Client: A tryptophan on one of my target's helices lies at the site my nanobody covers. The target is a Thermococcus nucleotidyltransferase.

Target sequence: MKEKELIKETVVEVCRELGIGLEDIILFGSRARGDFRKDSDWDILIVTGRELSWRERLHLSGEIRKRLAKRGMPIDVLIISREKLDKLKNDPGYVYSYALSEGIRV

Starting nanobody: QVQLQESGGGSVQAGGSLTLSCAASGYTSSIIGDGWFRQAPGKENEGVAAIYPLLGTTTYADSVKGRFTISRDNAKDTVYLRMNSLKPEDTAIYYCASEQNILGGGGKYDYWGQGTQVTVSS

Modelled complex:
Amino acid sequence: MKEKELIKETVVEVCRELGIGLEDIILFGSRARGDFRKDSDWDILIVTGRELSWRERLHLSGEIRKRLAKRGMPIDVLIISREKLDKLKNDPGYVYSYALSEGIRV
Amino acid sequence: QVQLQESGGGSVQAGGSLTLSCAASGYTSSIIGDGWFRQAPGKENEGVAAIYPLLGTTTYADSVKGRFTISRDNAKDTVYLRMNSLKPEDTAIYYCASEQNILGGGGKYDYWGQGTQVTVSS
């Protein structure tokens, strides 16, 4: 799908520019399930190799959203380190169990 | 800056119902989600339910599925936990937590309420 390729290219490029180790990109939500409407947002989870500061997450998510919005693709970005994801993936108080249960690696 | 205040706790007999509210103030951006957690005496904090308005989804612990319903009134910045068919094992201090979208996730709720006691007698 061209949209998934565009997401991957954009995330990889921004992470490289910011010096952030990218481990995974997971598409979830209605776009992953296939029950989306035409105007549904694209929900992505970005898994990084290390914990990012609040400022780093703001910069990474903001740049990715900006670039994809220019291409007509509004997205919601969640960011988590691999270590934290492994800790929280089974906790129903956090989104990550939901994202992993239906997600598609990009 | 963001402040969360739980209310609606109390004592109820098994089989009863309670609705918890968590009113928030001071948000500077839209939210990613809200979660409810609980802590029984001598036990670790455990996730109960979460709502993710932008994703249009909710999650529940297996122990509460079918009995509890999480919802959010975005105009009031208030999240609710409606608890039906309460059992003695639901006895705990219940906490709400919230995460703003601008913070980008990170695997940590940034804001927590002070908690409200729920006691279910047999």

Consultant: That is the target's Trp54. The site also includes a strand bearing Asp76 and a loop running from Asp91 to Tyr94. All structures and binding effects here are predicted from models, not measured. Numbering is sequential along each chain, with no antibody scheme. Every edit is to the binder, and each candidate is built on and compared with the best design so far.

Client: In CDR3, Gly107 makes a backbone hydrogen bond to the target's Tyr96. What is the expected outcome of glycine 107 to leucine?

Consultant: Probably diminished binding. No reliable pose emerges; the loop may need glycine's small size or flexibility here.

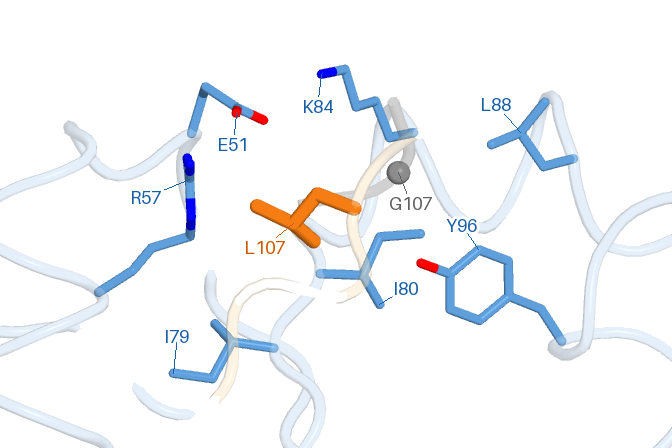
Glycine 107 to leucine near the target's Lys84 and Tyr96, with the old side chain gray, the new orange and target residues blue. Dashes in these pictures mark polar contacts in a single prediction; the text goes by what most predictions agree on, which may be fewer bonds.

Client: Gly104 in CDR3 hydrogen-bonds to the target's Ile79, backbone to backbone. True or false: glycine 104 to isoleucine strengthens binding.

Consultant: True, predicted binding improves, and the edit stays. Ile104 rests against the target's Trp54 and Leu58, and its backbone bonds to Arg57. Binder Leu103 shifts from Trp54 to the target's Asp76, while binder Ile32 and Gly106 lose contacts with the target's strand. Covering the hydrophobic helix face probably outweighs those losses.

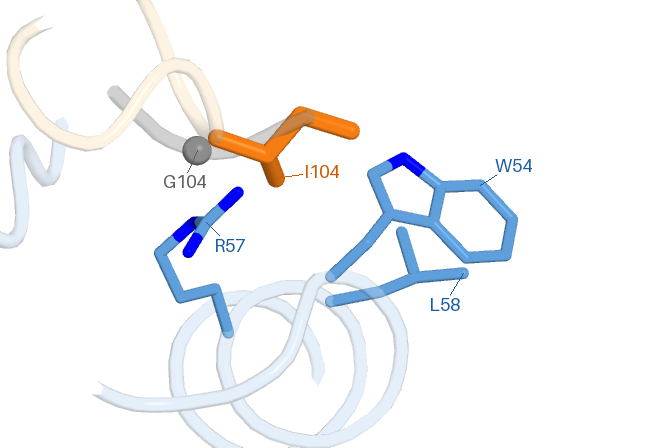
Glycine 104 to isoleucine, with the target's Trp54, Arg57 and Leu58.

Client: Tyr109 in CDR3 lies against the target's Gly93 and Tyr94, hydrogen-bonding to the Gly93 backbone. Does tyrosine 109 to histidine make the binder less effective?

Consultant: Yes, far less effective in the prediction, with no dependable pose. The smaller, more polar ring may cover that loop poorly.

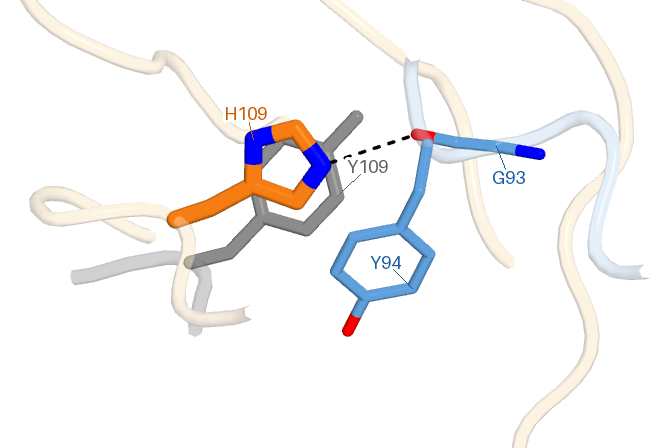
Tyrosine 109 to histidine, with the target's Gly93 and Tyr94.

Client: Tyr52 in CDR2 touches the target's Tyr94 and Val95 and hydrogen-bonds to their backbone. Would binding be better or worse after tyrosine 52 to glutamine?

Consultant: Much worse, the model suggests, and the pose is uncertain. Glutamine can hydrogen-bond but lacks the flat ring that probably matters here.

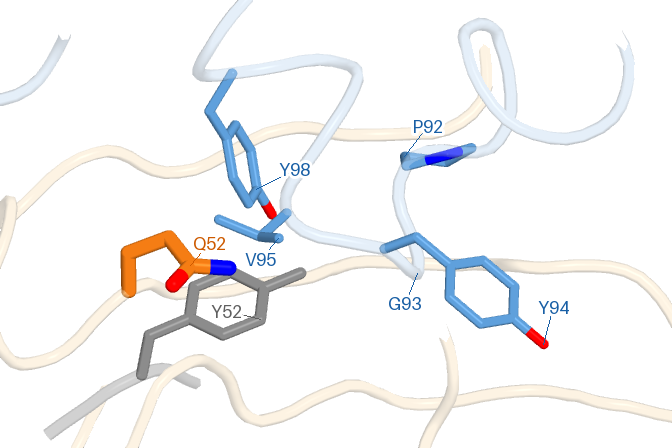
Tyrosine 52 to glutamine, with the target's Tyr94 and Val95.

Client: Thr57 in CDR2 leans on the target's Tyr98. Is threonine 57 to serine a gain-of-affinity edit?

Consultant: No, it reduces predicted affinity and leaves no trustworthy pose. Serine lacks threonine's methyl group, which plausibly supplies the contact with that ring.

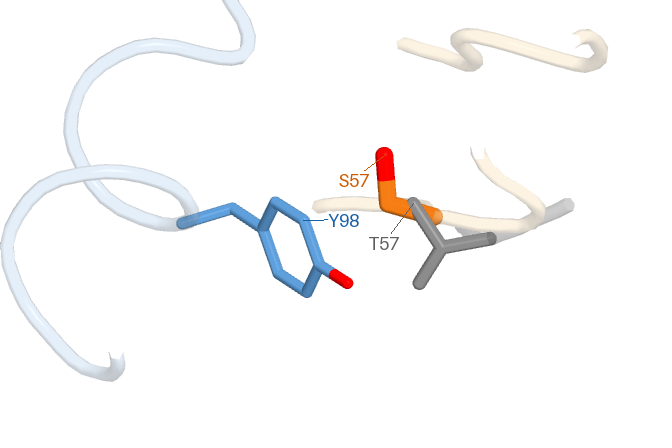
Threonine 57 to serine, with the target's Tyr98.

Client: I only have budget for improved binders. Back at Tyr109, on the target's Gly93 and Tyr94, does tyrosine 109 to leucine qualify?

Consultant: It doesn't; predicted binding falls sharply, without a settled pose. Hydrophobicity alone seems insufficient, since leucine has neither the ring nor the hydroxyl.

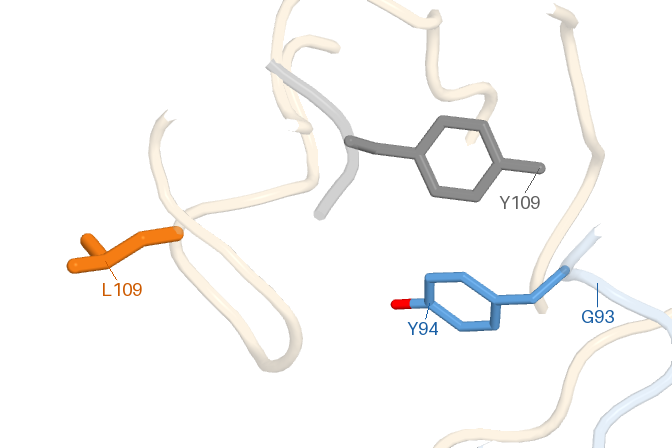
Tyrosine 109 to leucine, laid onto the earlier design's pose beside the target's Gly93 and Tyr94.

Client: Leu103 in CDR3 now touches the target's Asp76. What should I expect from leucine 103 to methionine?

Consultant: Probably improved binding, so it carries forward. Met103 keeps that contact and also reaches the target's Arg65 and Val77, likely because it is longer and more flexible. Binder Tyr52 loses its hydrogen bond to the target's Tyr94.

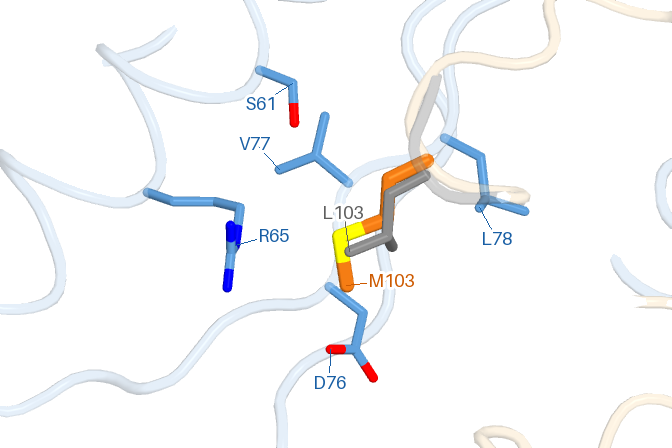
Leucine 103 to methionine, with the target's Arg65, Asp76 and Val77.

Client: That leaves Tyr52 touching the target's Val95 and bonding to its backbone. True or false: tyrosine 52 to phenylalanine strengthens binding.

Consultant: True in the model, and this becomes the best design so far. Phe52 gives up the hydrogen bond but sits against both Tyr94 and Val95 of the target. Binder Thr59 moves from the target's Tyr98 to Pro92. Taken with glutamine, this suggests the ring matters more than a polar tip.

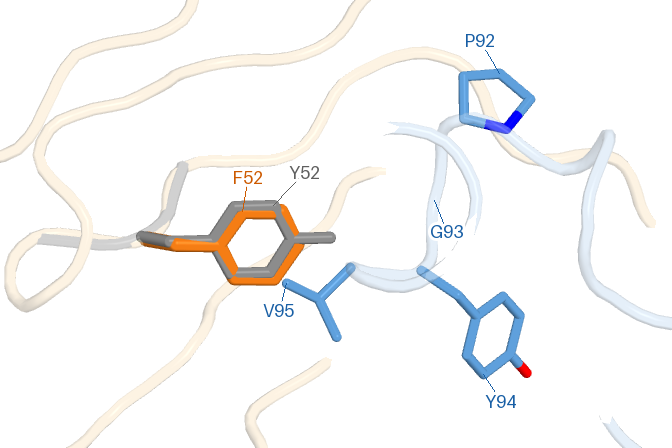
Tyrosine 52 to phenylalanine, with the target's Tyr94 and Val95.

Client: In CDR2, Leu55 contacts the target's Phe28 and Tyr98, and Thr59 touches Pro92 and bonds to its backbone. Gly106 in CDR3 only grazes the target around Ile79 and Lys84. Do leucine 55 to isoleucine, threonine 59 to isoleucine and glycine 106 to proline together make the binder less effective?

Consultant: Yes, far less by prediction, and no convincing pose remains. Altered branching, a lost hydroxyl or a stiffened loop could each hurt, but their effects can't be separated.

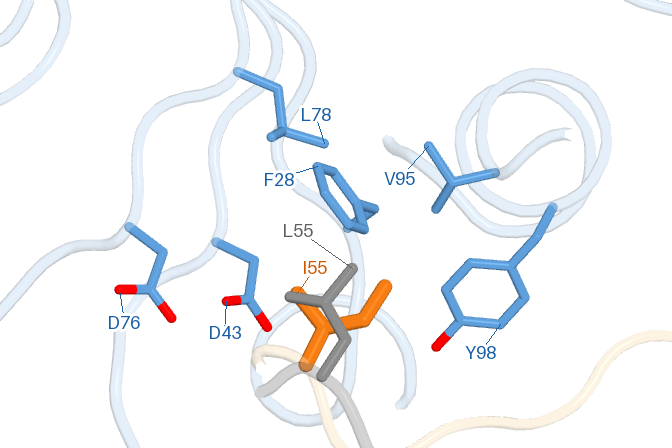
Leucine 55 to isoleucine, with the target's Phe28 and Tyr98.

Client: Ile104 lies on the target's Trp54, Arg57 and Leu58, with a backbone bond to Arg57. Is binding better or worse after isoleucine 104 to glycine?

Consultant: Much worse, as modelled. Glycine merely brushes the target's Arg57, Leu78 and Ile79, and binder Leu54, Ile102 and Met103 lose contacts too. The isoleucine seems to steady its surroundings as well as cover the helix.

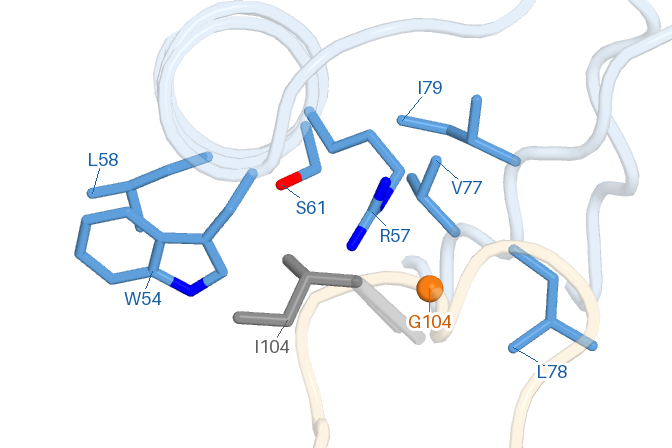
Isoleucine 104 to glycine, with the target's Trp54, Arg57 and Leu58.

Client: Thr57 still meets the target's Tyr98. With Met103 and Phe52 in place, is threonine 57 to serine a gain-of-affinity edit?

Consultant: No, predicted affinity drops steeply, again with an unreliable pose. The methyl group appears useful in both backgrounds.

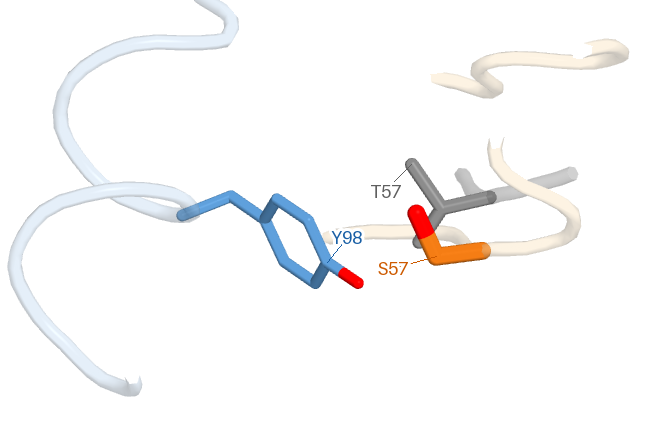
Threonine 57 to serine, with the target's Tyr98.

Client: Ala50 in CDR2 sits against the target's Gly93. Does alanine 50 to methionine earn a place in my budget?

Consultant: It doesn't; expected binding goes far down, and no clear pose is found. The target's loop probably comes too close to admit a long side chain.

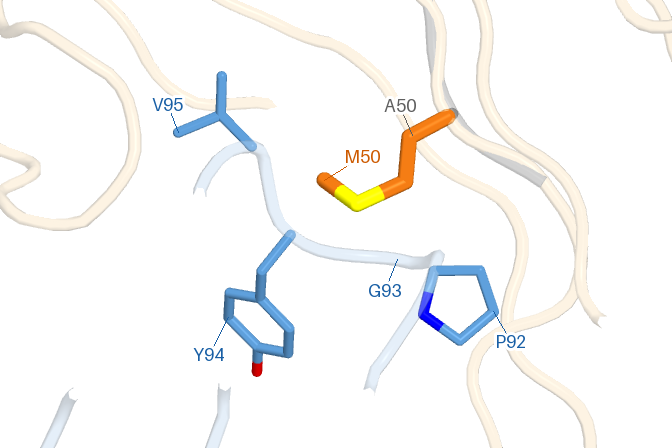
Alanine 50 to methionine, laid onto the earlier design's pose beside the target's Gly93 and Tyr94.

Client: Leu55 touches the target's Phe28 and Tyr98. In CDR3, Ile102 rests on the target's Leu78, and Lys108 skims Tyr94. What is the expected outcome of leucine 55 to phenylalanine, isoleucine 102 to leucine and lysine 108 to glutamate?

Consultant: Probably improved binding, and all three carry forward. Phe55 keeps leucine's contacts and adds the target's Asp43, Leu78 and Val95. Leu102 hardly reaches Leu78, while Glu108 forms a salt bridge with the target's Lys84. Fuller packing and complementary charge are both plausible reasons, but neither is isolated.

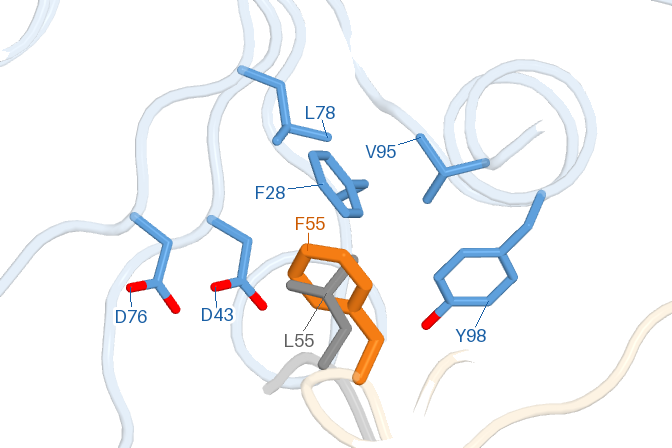
Leucine 55 to phenylalanine, with the target's Phe28, Asp43, Leu78, Val95 and Tyr98.

Client: Gly33 in CDR1 and Gln100 in CDR3 have no stable target contact, while Met103 touches the target's Arg65. True or false: glycine 33 to leucine, glutamine 100 to glutamate and methionine 103 to leucine together strengthen binding.

Consultant: False; predicted binding gets much weaker. Leu33 and Glu100 still don't engage the target. Leu103 meets the target's Asp76 instead of Arg65, and binder Leu102 regains the target's Leu78. Losing methionine's reach fits the earlier comparison, though the other edits may share the blame.

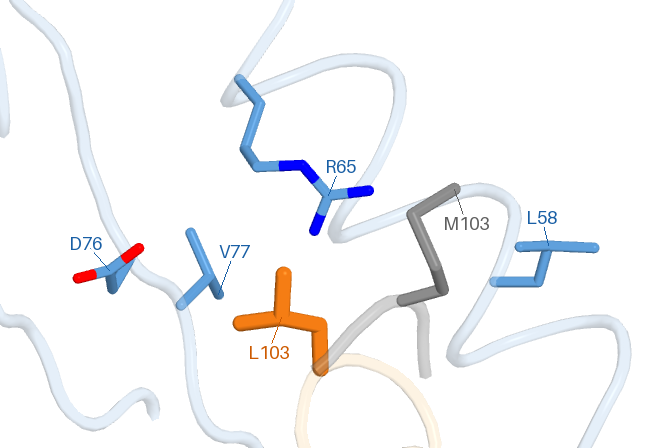
Methionine 103 to leucine, with the target's Arg65 and Asp76.

Client: Given that Gly33 holds no target contact, does glycine 33 to leucine alone make the binder less effective?

Consultant: Yes, the prediction is weaker, though less drastically than for the combination. Leu33 stays off the target, and binder Gly106 gains a backbone bond to the target's Lys84. The contacts don't explain the decline; leucine may disturb the nanobody's own packing.

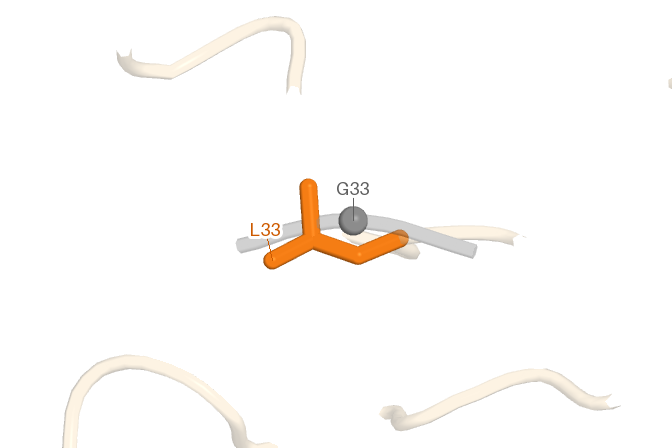
Glycine 33 to leucine, with no target residue close enough to draw.

Client: Tyr109 still covers the target's Gly93 and Tyr94 and bonds to the Gly93 backbone. In this background, is binding better or worse after tyrosine 109 to histidine?

Consultant: Far worse, the model indicates. His109 keeps the hydrogen bond and the Tyr94 contact but no longer packs against Gly93. Binder Ile32 gains the target's Val95, and Gly106 bonds to its Ile79 and Lys84, without making up the loss. Tyrosine's broad ring probably matters beyond its hydrogen bond.

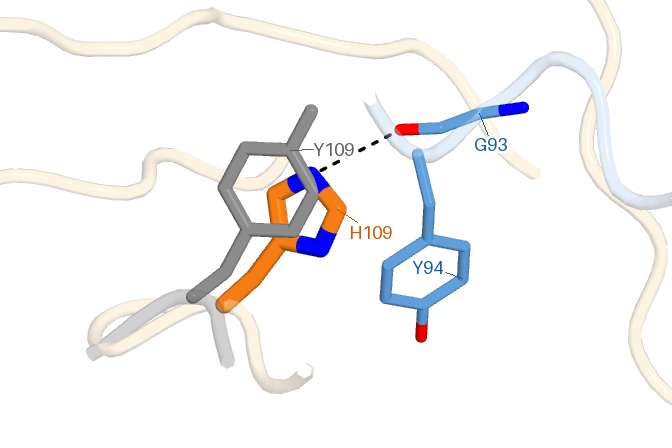
Tyrosine 109 to histidine, with the target's Gly93 and Tyr94.

Client: Which design comes out best overall?

Consultant: The one carrying Phe52, Phe55, Leu102, Met103, Ile104 and Glu108. It is predicted to bind far better than the start, with a confidently modelled interface.

Final nanobody: QVQLQESGGGSVQAGGSLTLSCAASGYTSSIIGDGWFRQAPGKENEGVAAIFPLFGTTTYADSVKGRFTISRDNAKDTVYLRMNSLKPEDTAIYYCASEQNLMIGGGEYDYWGQGTQVTVSS

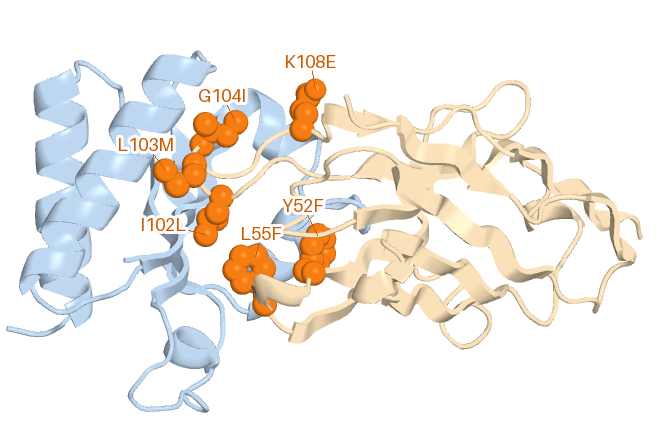
The final complex, with the target pale blue, the binder pale orange and side chains that differ from the start as orange spheres.

Client: So what does this target want from a binder?

Consultant: The predictions favor aromatic rings along the target's Gly93 to Val95 stretch, with phenylalanine at binder position 52 and tyrosine at 109. They favor isoleucine at 104 against the target's Trp54 and Leu58, methionine at 103 reaching its Arg65, and threonine at 57 against its Tyr98. Phenylalanine at 55 near the target's Phe28 and glutamate at 108 opposite its Lys84 look suitable, though they are supported only as part of a combination.

The predictions disfavor bulk in place of the binder's Gly33, Ala50 or Gly107, trimming its Thr57 or Ile104, glutamine at 52, and histidine or leucine at 109.